# An antibody Fv against a putative XRE-type DNA-binding protein

Our target was a putative XRE-type DNA-binding protein from Longimicrobium.

Target sequence: MIGHVTPADANIFADLGFEPIEAASLFLRSQLMRELVVIMRQRELKQQEAAALFGVSQPRVSELKRGKIDSFTIDSLVNMLAHAGMEVRVSLKKADEPRVVAPEVEEEWPEPEHALG

Starting Fv, numbered sequentially along each chain, with its residues marked VH or VL throughout: VH: EVQLQESGPSLVKPSQTLSLTCSVTGDSFTELQWSWIRKFPGNKLEYMGYIWDDGTAEYHPSLKSRISITRDTSKNQYYLQLNSVTTEDTATYYCASGSLRVWGAGTTVTVSS VL: DIVLTQSPATLSVTPGDSVSLSCRASQSIDKMLHWYQQKSHESPRLLIKYASTRMSGIPSRFSGSGSGTDFTLSINSVETEDFGMYFCQQEYDDPLTFGGGTKLEIK

Predicted structure:
Amino acid sequence: MIGHVTPADANIFADLGFEPIEAASLFLRSQLMRELVVIMRQRELKQQEAAALFGVSQPRVSELKRGKIDSFTIDSLVNMLAHAGMEVRVSLKKADEPRVVAPEVEEEWPEPEHALG
Amino acid sequence: EVQLQESGPSLVKPSQTLSLTCSVTGDSFTELQWSWIRKFPGNKLEYMGYIWDDGTAEYHPSLKSRISITRDTSKNQYYLQLNSVTTEDTATYYCASGSLRVWGAGTTVTVSS
Amino acid sequence: DIVLTQSPATLSVTPGDSVSLSCRASQSIDKMLHWYQQKSHESPRLLIKYASTRMSGIPSRFSGSGSGTDFTLSINSVETEDFGMYFCQQEYDDPLTFGGGTKLEIK
């Protein structure tokens, strides 16, 4: 089959026609939102329990579960992950190359940020 | 504006699989998931399940054994399969955005011999 | 599952009347309740979110109130375009559930 199957880690927003810069932001936010939902599933949290864990209101958890990406910033998602005990780490690769393994950048004290999951 | 359109057969025989397609068209796309909802004769609405942009799906517990929601991102299409249907599955089927703000026009499916 | 009971099942009115539609939840759902309108041959349309917040473009004659288990959708001075089905829906917990609907029809 010759198809336009998007790989699991590919930026689907580029396939949907978003400008490259907006697509990059949407992609990162979508990944962070999915990680928060995975935490809810793995810990079997109801929305009220997740609100307490993530440090947000229950309506915010509902927006997360409904996939309302335009209601979230990367900053807000990182904060929710931090409340759940998750560390976010960032790595960069050059967009014009197939795959680049970049060295990890360690942050100085205090504690390092969580990695993108 | 985002638009949703359901398509598929209007008549399905008992014990067969109901297969429906949701086609998504239009401009901005600001939600990460799509849902299937059905309305029975008598106006009862049932939330069936949803699928995330990464292909992960969640289902209503009562349907979990016979429902499948999948997608083809390249076509911007989402699919519903409901196995082993009975006359009690006769309903109007809708796809909708995850927040239930945008709904398709609906397609009526009759399960009958 | 959280059961939403709507009453009355049918409400027959003359344009210009003011009406209230009831939705009762089987447990407290705080304000996590939404109201939809469905006219003949159309798909549902979200009117009110979180019990009382009117969606953009919805006429001010529509208002919602309530918290906990008892919720009301009010339509002040019904217009001919308002006839159809009205559903409540809870977003407090999964699975998401809908009320059985109230049909608003012309007398």

The structures were all modeled, so every effect on binding described here is a prediction, not a measurement.

## CDR-H3 and the charged contacts

We began with VH G98R, which came out behind the starting design in the prediction. VH Gly98, in CDR-H3, had only grazed the target's Arg66, and with arginine there the complex could not be placed reliably. A long, positive side chain may have been both crowded and repelled. The glycine stayed.

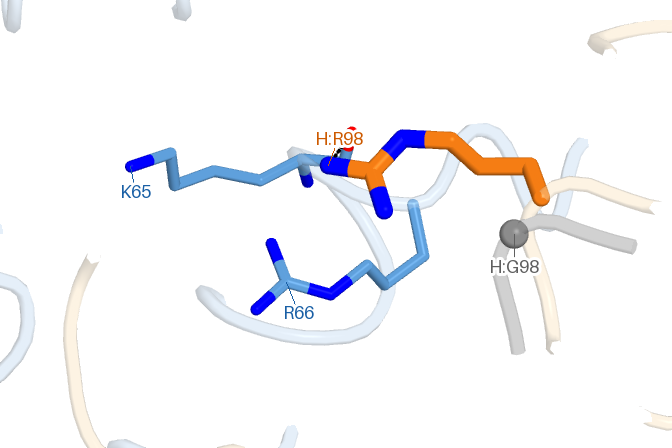
VH G98R beside the target's Lys65 and Arg66, with the old side chain gray, the new one orange and target residues blue. In every panel, a dashed line is a polar contact in that particular model; the text goes by what most predictions agree on, which may be fewer bonds.

Next door, VH S99D was expected to enhance affinity, and it became the best design so far. Aspartate rested against the target's Lys68, as serine had. A backbone hydrogen bond from VH Leu32 to Gly67 disappeared, but so did the close approach of positive VH Arg101 to Lys68. The added negative charge probably suited this basic patch.

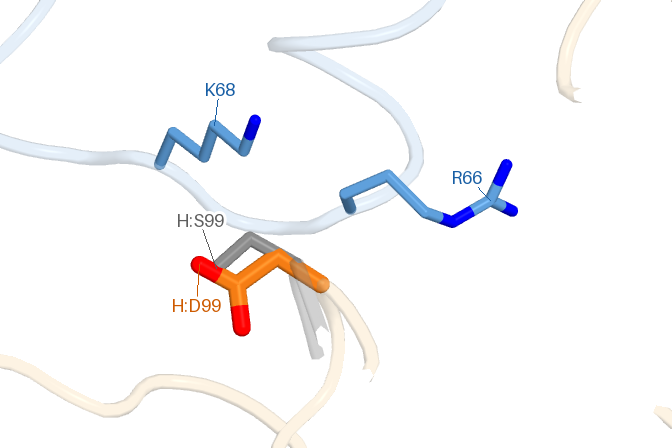
VH S99D with the target's Arg66 and Lys68.

The third trial, VH D54E + VL D93S, was disfavored by the calculation, and we kept both aspartates. In CDR-H2, the longer glutamate still lay against the target's Arg34 but lost the salt bridge. In CDR-L3, serine gave up the aspartate's hydrogen bond to the Gln47 backbone, and VL Tyr92 lost its backbone bond to Gln58. Either mutation could have been responsible.

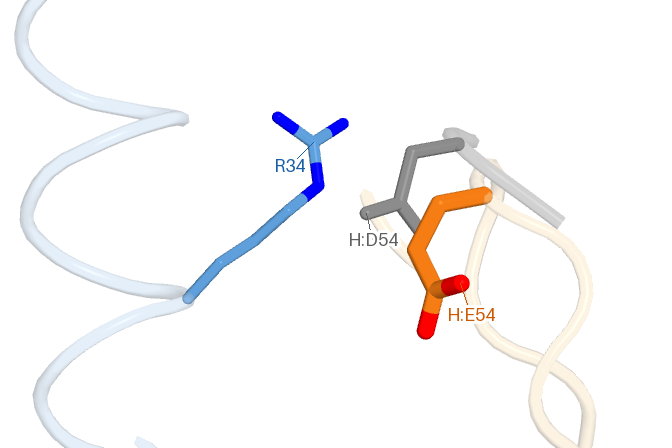
VH D54E with the target's Arg34.

VL E91D left predicted affinity essentially unchanged and was not adopted. The shorter CDR-L3 acid kept hydrogen bonds to the target's Gln47 and Ser62, trading packing against Ser62 and Arg66 for a salt bridge to Arg66. Gains and losses apparently balanced.

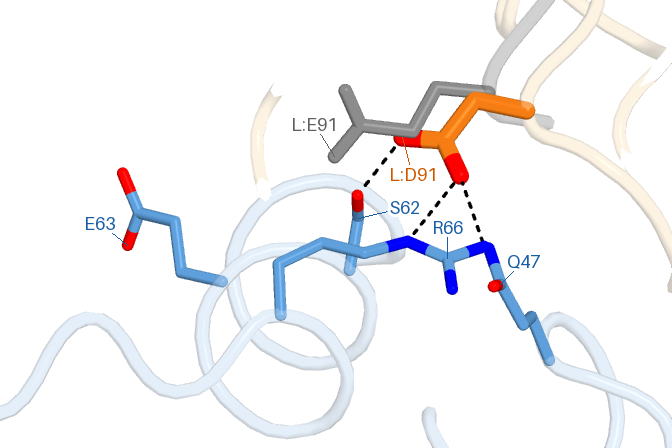
VL E91D among the target's Gln47, Ser62, Glu63 and Arg66.

## The loops around Gly67 and Arg66

Turning to CDR-H1, VH E31L + Q33A came out ahead in the prediction, and both mutations were carried forward. VH Glu31 had lacked a steady partner, and leucine only brushed the target's Gly67 and Ile69. Alanine surrendered the glutamine's hydrogen bond to the Lys65 backbone and its packing on Arg66.

So where was the gain? Perhaps in the neighbors: VH Leu32 recovered its backbone bond to Gly67, VH Trp52 reached Met33, and VH Asp54 switched its salt bridge from Arg34 to Arg41. We could not credit either mutation alone.

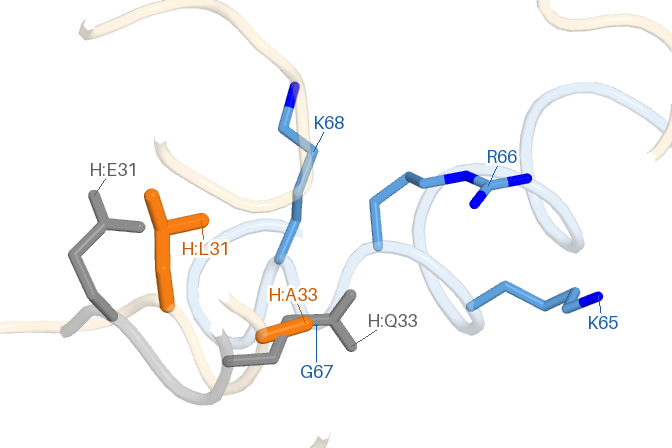
VH E31L + Q33A along the target's Lys65, Arg66, Gly67 and Lys68.

The calculation favored VH L32M + D53L + G98A, which became the best design so far. In CDR-H1, methionine largely withdrew from the target's Ser30, Met33, Gly67 and Ile69, where VH Leu32 had sat. From CDR-H2, the new VH Leu53 covered Met33 and Gly67, at the price of the aspartate's salt bridge to Arg34. VH Ala98 packed against Arg66, and VH Leu31 now reached Phe13, Phe18 and Leu26. The loops seemed to have found a better way to share a hydrophobic surface, though the three contributions could not be separated.

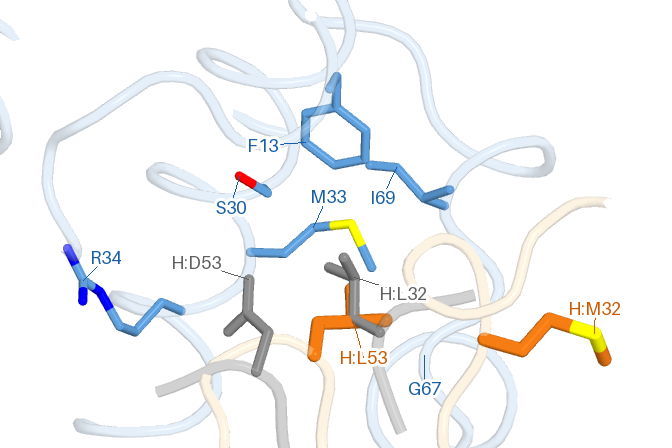
VH L32M + D53L near the target's Phe13, Ser30, Met33, Arg34, Gly67 and Ile69.

VH A98Y + VL E91L fell far behind in the prediction and was dropped. The model found no dependable pose, leaving no new contacts to read. Tyrosine put a large ring where alanine had met the target's Arg66, while leucine could not reproduce the glutamate's side-chain hydrogen bond to Ser62. Both were plausible liabilities.

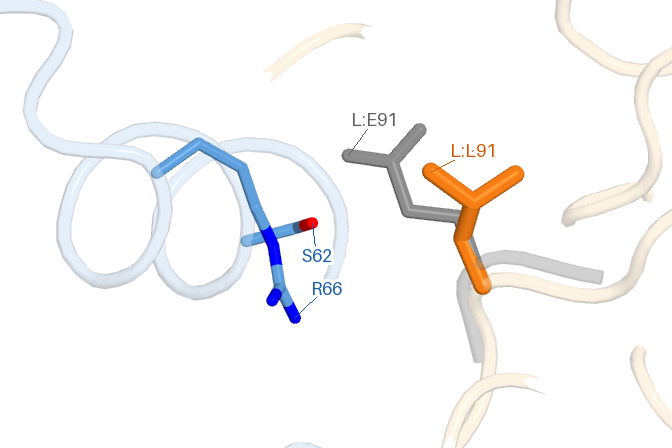
VL E91L with the target's Ser62 and Arg66, the variant laid onto the earlier design's pose.

VH L31T + VL D93Y was expected to reduce affinity, so neither mutation was kept. Threonine hydrogen-bonded to the backbone of the target's Arg66 and Gly67, but abandoned the leucine's packing on Phe13, Phe18, Leu26 and Ile69. Tyrosine stayed against Lys46 without the aspartate's bond to Gln47, and VH Leu53 left Met33 and Gly67. The new polar contacts apparently did not repay these combined losses.

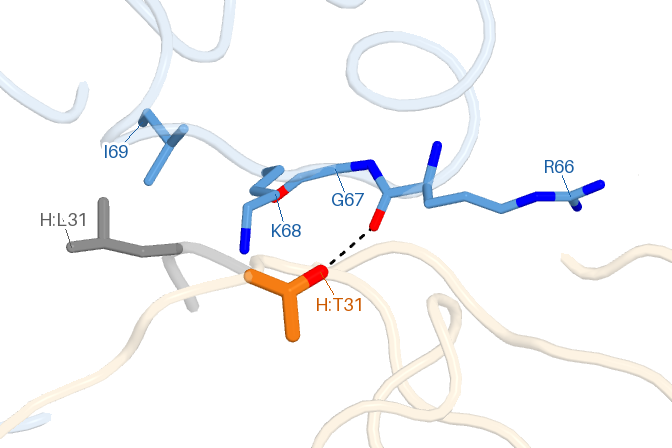
VH L31T with the target's Arg66, Gly67, Lys68 and Ile69, the old binder laid onto the new pose.

## CDR-H2 and the light chain

VH E58R + VL Y50F + VL D94E came out level in the prediction and was not taken up. In CDR-H2, arginine replaced a salt bridge to the target's Arg41 with a like charge near Arg41 and Lys65. In CDR-L2, phenylalanine lost the tyrosine's contact with Pro59. The CDR-L3 glutamate preserved the salt bridges to Lys65 and Arg66, and VH Asn76 gained contact with Leu16. You might have expected a penalty, and the contacts did not really explain its absence.

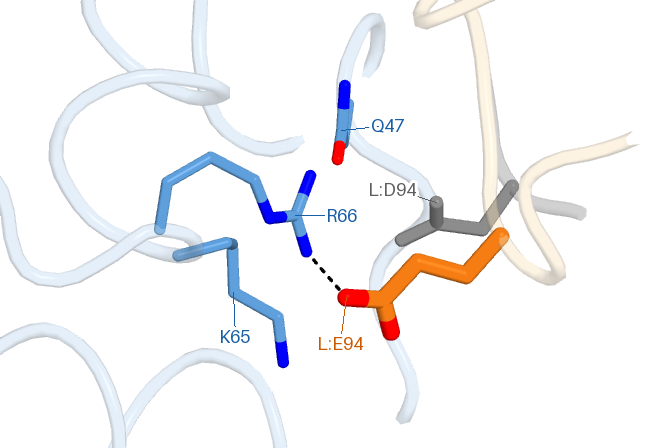
VL D94E with the target's Gln47, Lys65 and Arg66.

The calculation was indifferent to VL M55N. Neither side chain at this CDR-L2 position made steady contact with the target, which probably explained why, and methionine remained.

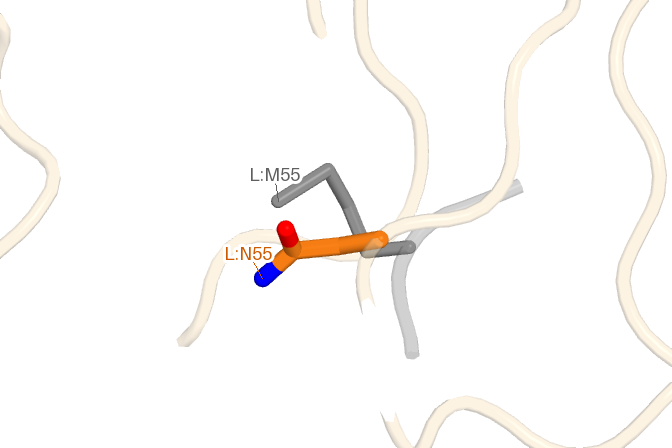
VL M55N, with no target residue close enough to be drawn.

VH T56S also made no appreciable difference to predicted affinity, and we kept threonine. Either hydroxyl could hydrogen-bond from CDR-H2 to the target's Arg41, so the methyl group seemed dispensable. Elsewhere, VH Met32 took over Phe13 as VH Leu31 lost much of its packing.

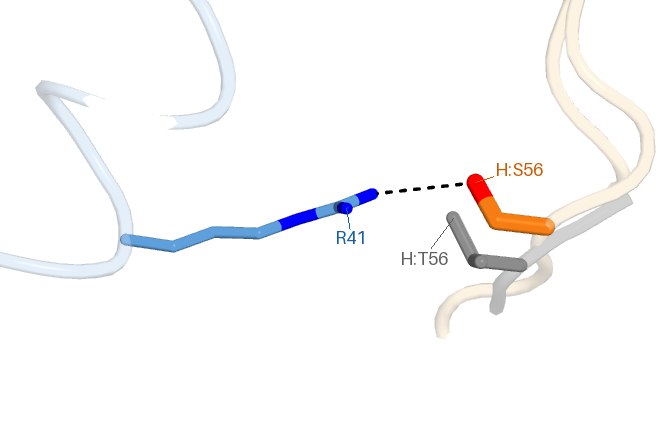
VH T56S with the target's Arg41.

## CDR-H3 against Arg66 and Lys68

On its own, VH A98Y was strongly disfavored by the calculation, and alanine stayed. The ring reached the target's Lys68 as well as Arg66, but the pose shifted, VH Asp99 lost its packing on both, and VH Trp52 left Val37. Tyrosine alone could therefore account for the earlier double mutant's large drop, leaving VL E91L unresolved. Together with the arginine trial, this suggested little room at VH position 98.

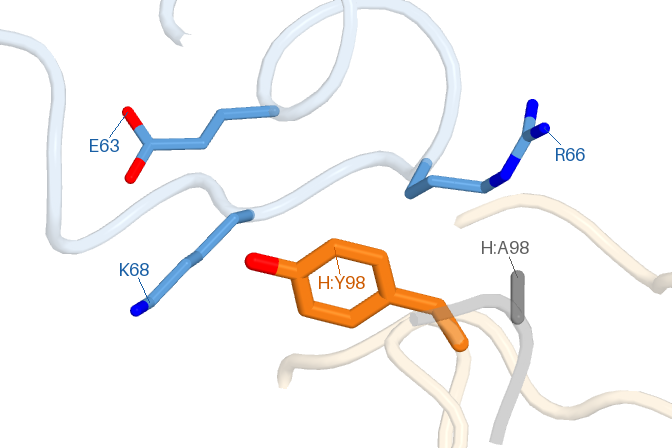
VH A98Y with the target's Glu63, Arg66 and Lys68.

## The Phe18 surface and its neighbors

VH F29P was expected to enhance affinity and became the best design so far. By this stage the CDR-H1 phenylalanine had no steady target contact, whereas proline settled against Gly17 and Phe18. VH Leu53 also reached Ile69, VH Tyr50 hydrogen-bonded to the Lys65 backbone, and framework VH Thr73 bonded to Asp15. Proline restricts the backbone, and it may have held the loop in a shape that suited this surface.

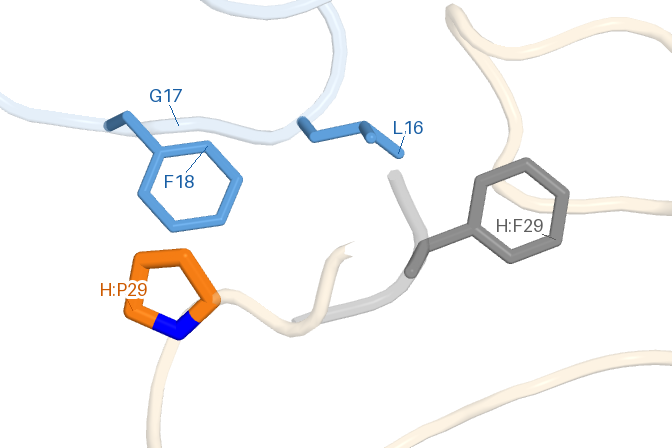
VH F29P with the target's Leu16, Gly17 and Phe18, the old binder laid onto the new pose.

One residue along, VH T30I came out behind in the prediction and was set aside. Threonine had only skimmed the target's Leu16 and Phe18, while isoleucine packed against Phe18, Leu26, Ile69 and Asp70. But the pose moved, VH Pro29 lost Gly17 and Phe18, and VH Leu31 lost Phe18 too. Isoleucine seemed to compete with its neighbors for the same surface.

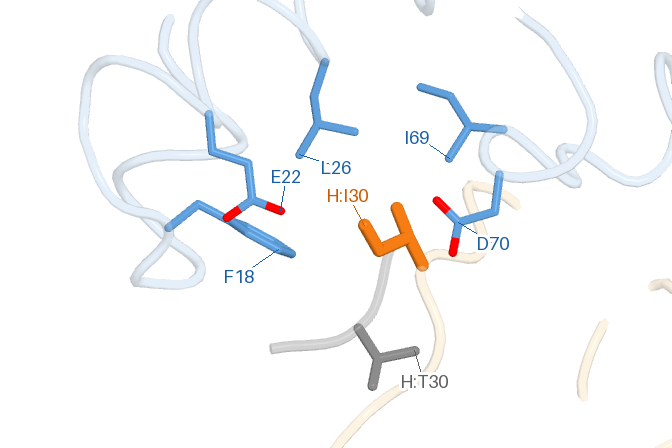
VH T30I among the target's Phe18, Glu22, Leu26, Ile69 and Asp70, the old binder laid onto the new pose.

The calculation disfavored VH L53F, so leucine was retained. It had nestled against the target's Met33, Gly67 and Ile69, whereas the ring lay against Ile12, Phe13 and Ser30. VH Trp52 lost its hydrogen bond to the Leu64 backbone, and VH Pro29 lost Gly17. Both side chains were hydrophobic, so shape probably made the difference.

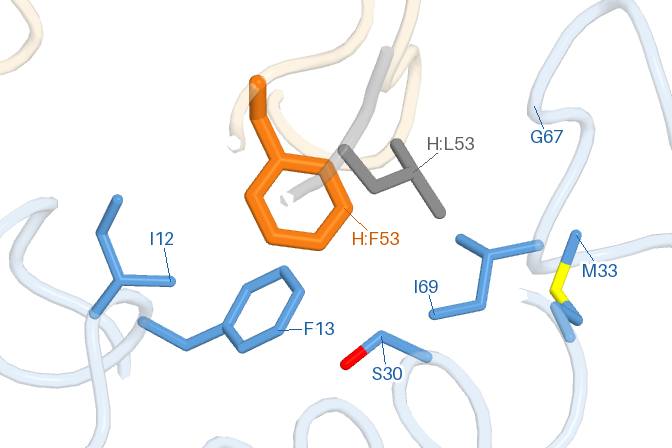
VH L53F among the target's Ile12, Phe13, Ser30, Met33, Gly67 and Ile69.

With VH P29V, affinity was expected to fall, and proline stayed. Valine kept the target's Phe18 but not Gly17. VH Leu31 slipped off Phe18 and Ile69, and VH Tyr50 lost its bond to Lys65, although VH Met32 gained contacts. Since proline outdid both phenylalanine and valine, its backbone geometry likely mattered beyond simple hydrophobicity.

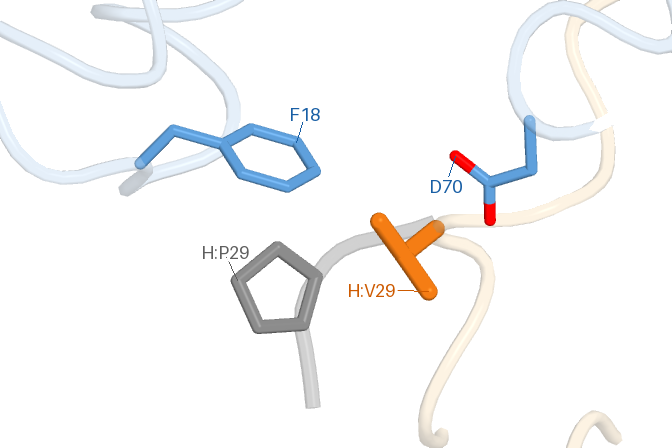
VH P29V with the target's Phe18 and Asp70, the old binder laid onto the new pose.

VH Y50Q came out behind in the prediction and was not kept. Glutamine preserved the hydrogen bond from CDR-H2 to the target's Lys65 backbone, yet the pose shifted, and both VH Pro29 and VH Leu31 came away from Phe18. The aromatic ring may have helped position the loops in a way the hydrogen bond alone could not.

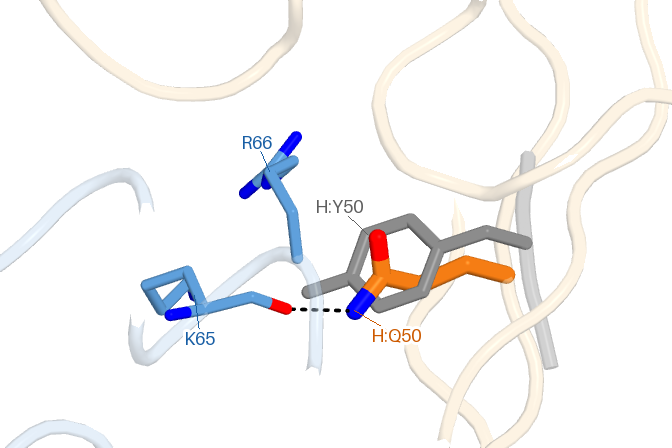
VH Y50Q with the target's Lys65 and Arg66.

## The whole interface

The best design overall carried VH F29P + E31L + L32M + Q33A + D53L + G98A + S99D, with VL unchanged. It came out far ahead of the start in the prediction, with a confidently modeled interface.

Final sequences: VH: EVQLQESGPSLVKPSQTLSLTCSVTGDSPTLMAWSWIRKFPGNKLEYMGYIWLDGTAEYHPSLKSRISITRDTSKNQYYLQLNSVTTEDTATYYCASADLRVWGAGTTVTVSS VL: DIVLTQSPATLSVTPGDSVSLSCRASQSIDKMLHWYQQKSHESPRLLIKYASTRMSGIPSRFSGSGSGTDFTLSINSVETEDFGMYFCQQEYDDPLTFGGGTKLEIK

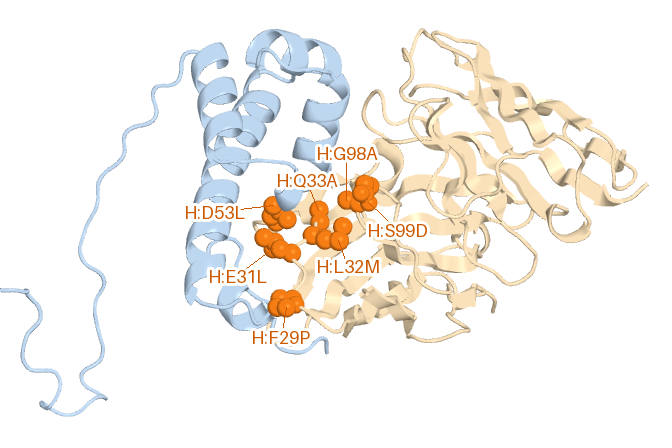
The whole final complex, with the target pale blue, the binder pale orange and side chains that differ from the start as orange spheres.

So what did this target want? On its hydrophobic face, the predictions favored well-fitted nonpolar side chains: VH Pro29 against Gly17 and Phe18, VH Leu31 against Ile12, Phe18 and Ile69, and VH Leu53 against Met33, Gly67 and Ile69. They preferred aromatic VH Tyr50 at the Lys65 backbone, alongside the untested VH Trp52 on Met33, Arg34 and Val37.

Along the basic surface, the favored design placed acids: VH Asp99 at Lys68, VH Asp54 at Arg34, VH Glu58 at Arg41 and VL Asp94 at Lys65 and Arg66. Of these, only VH Asp99 was tested alone, and a combination reversing the charge at VH 58 was tolerated. Either acid at VL 91 served Ser62, and either hydroxyl at VH 56 served Arg41. VL Tyr92 and Asp93 held the region around Gln47, while the VH framework around Thr73 met Thr6 and Asp15.

Above all, the predictions favored a small residue at VH 98, beside Arg66. They argued against arginine or tyrosine there, isoleucine at VH 30 and phenylalanine at VH 53. Extra bulk was disfavored in the models when its new contacts came at the expense of the neighbors' fit.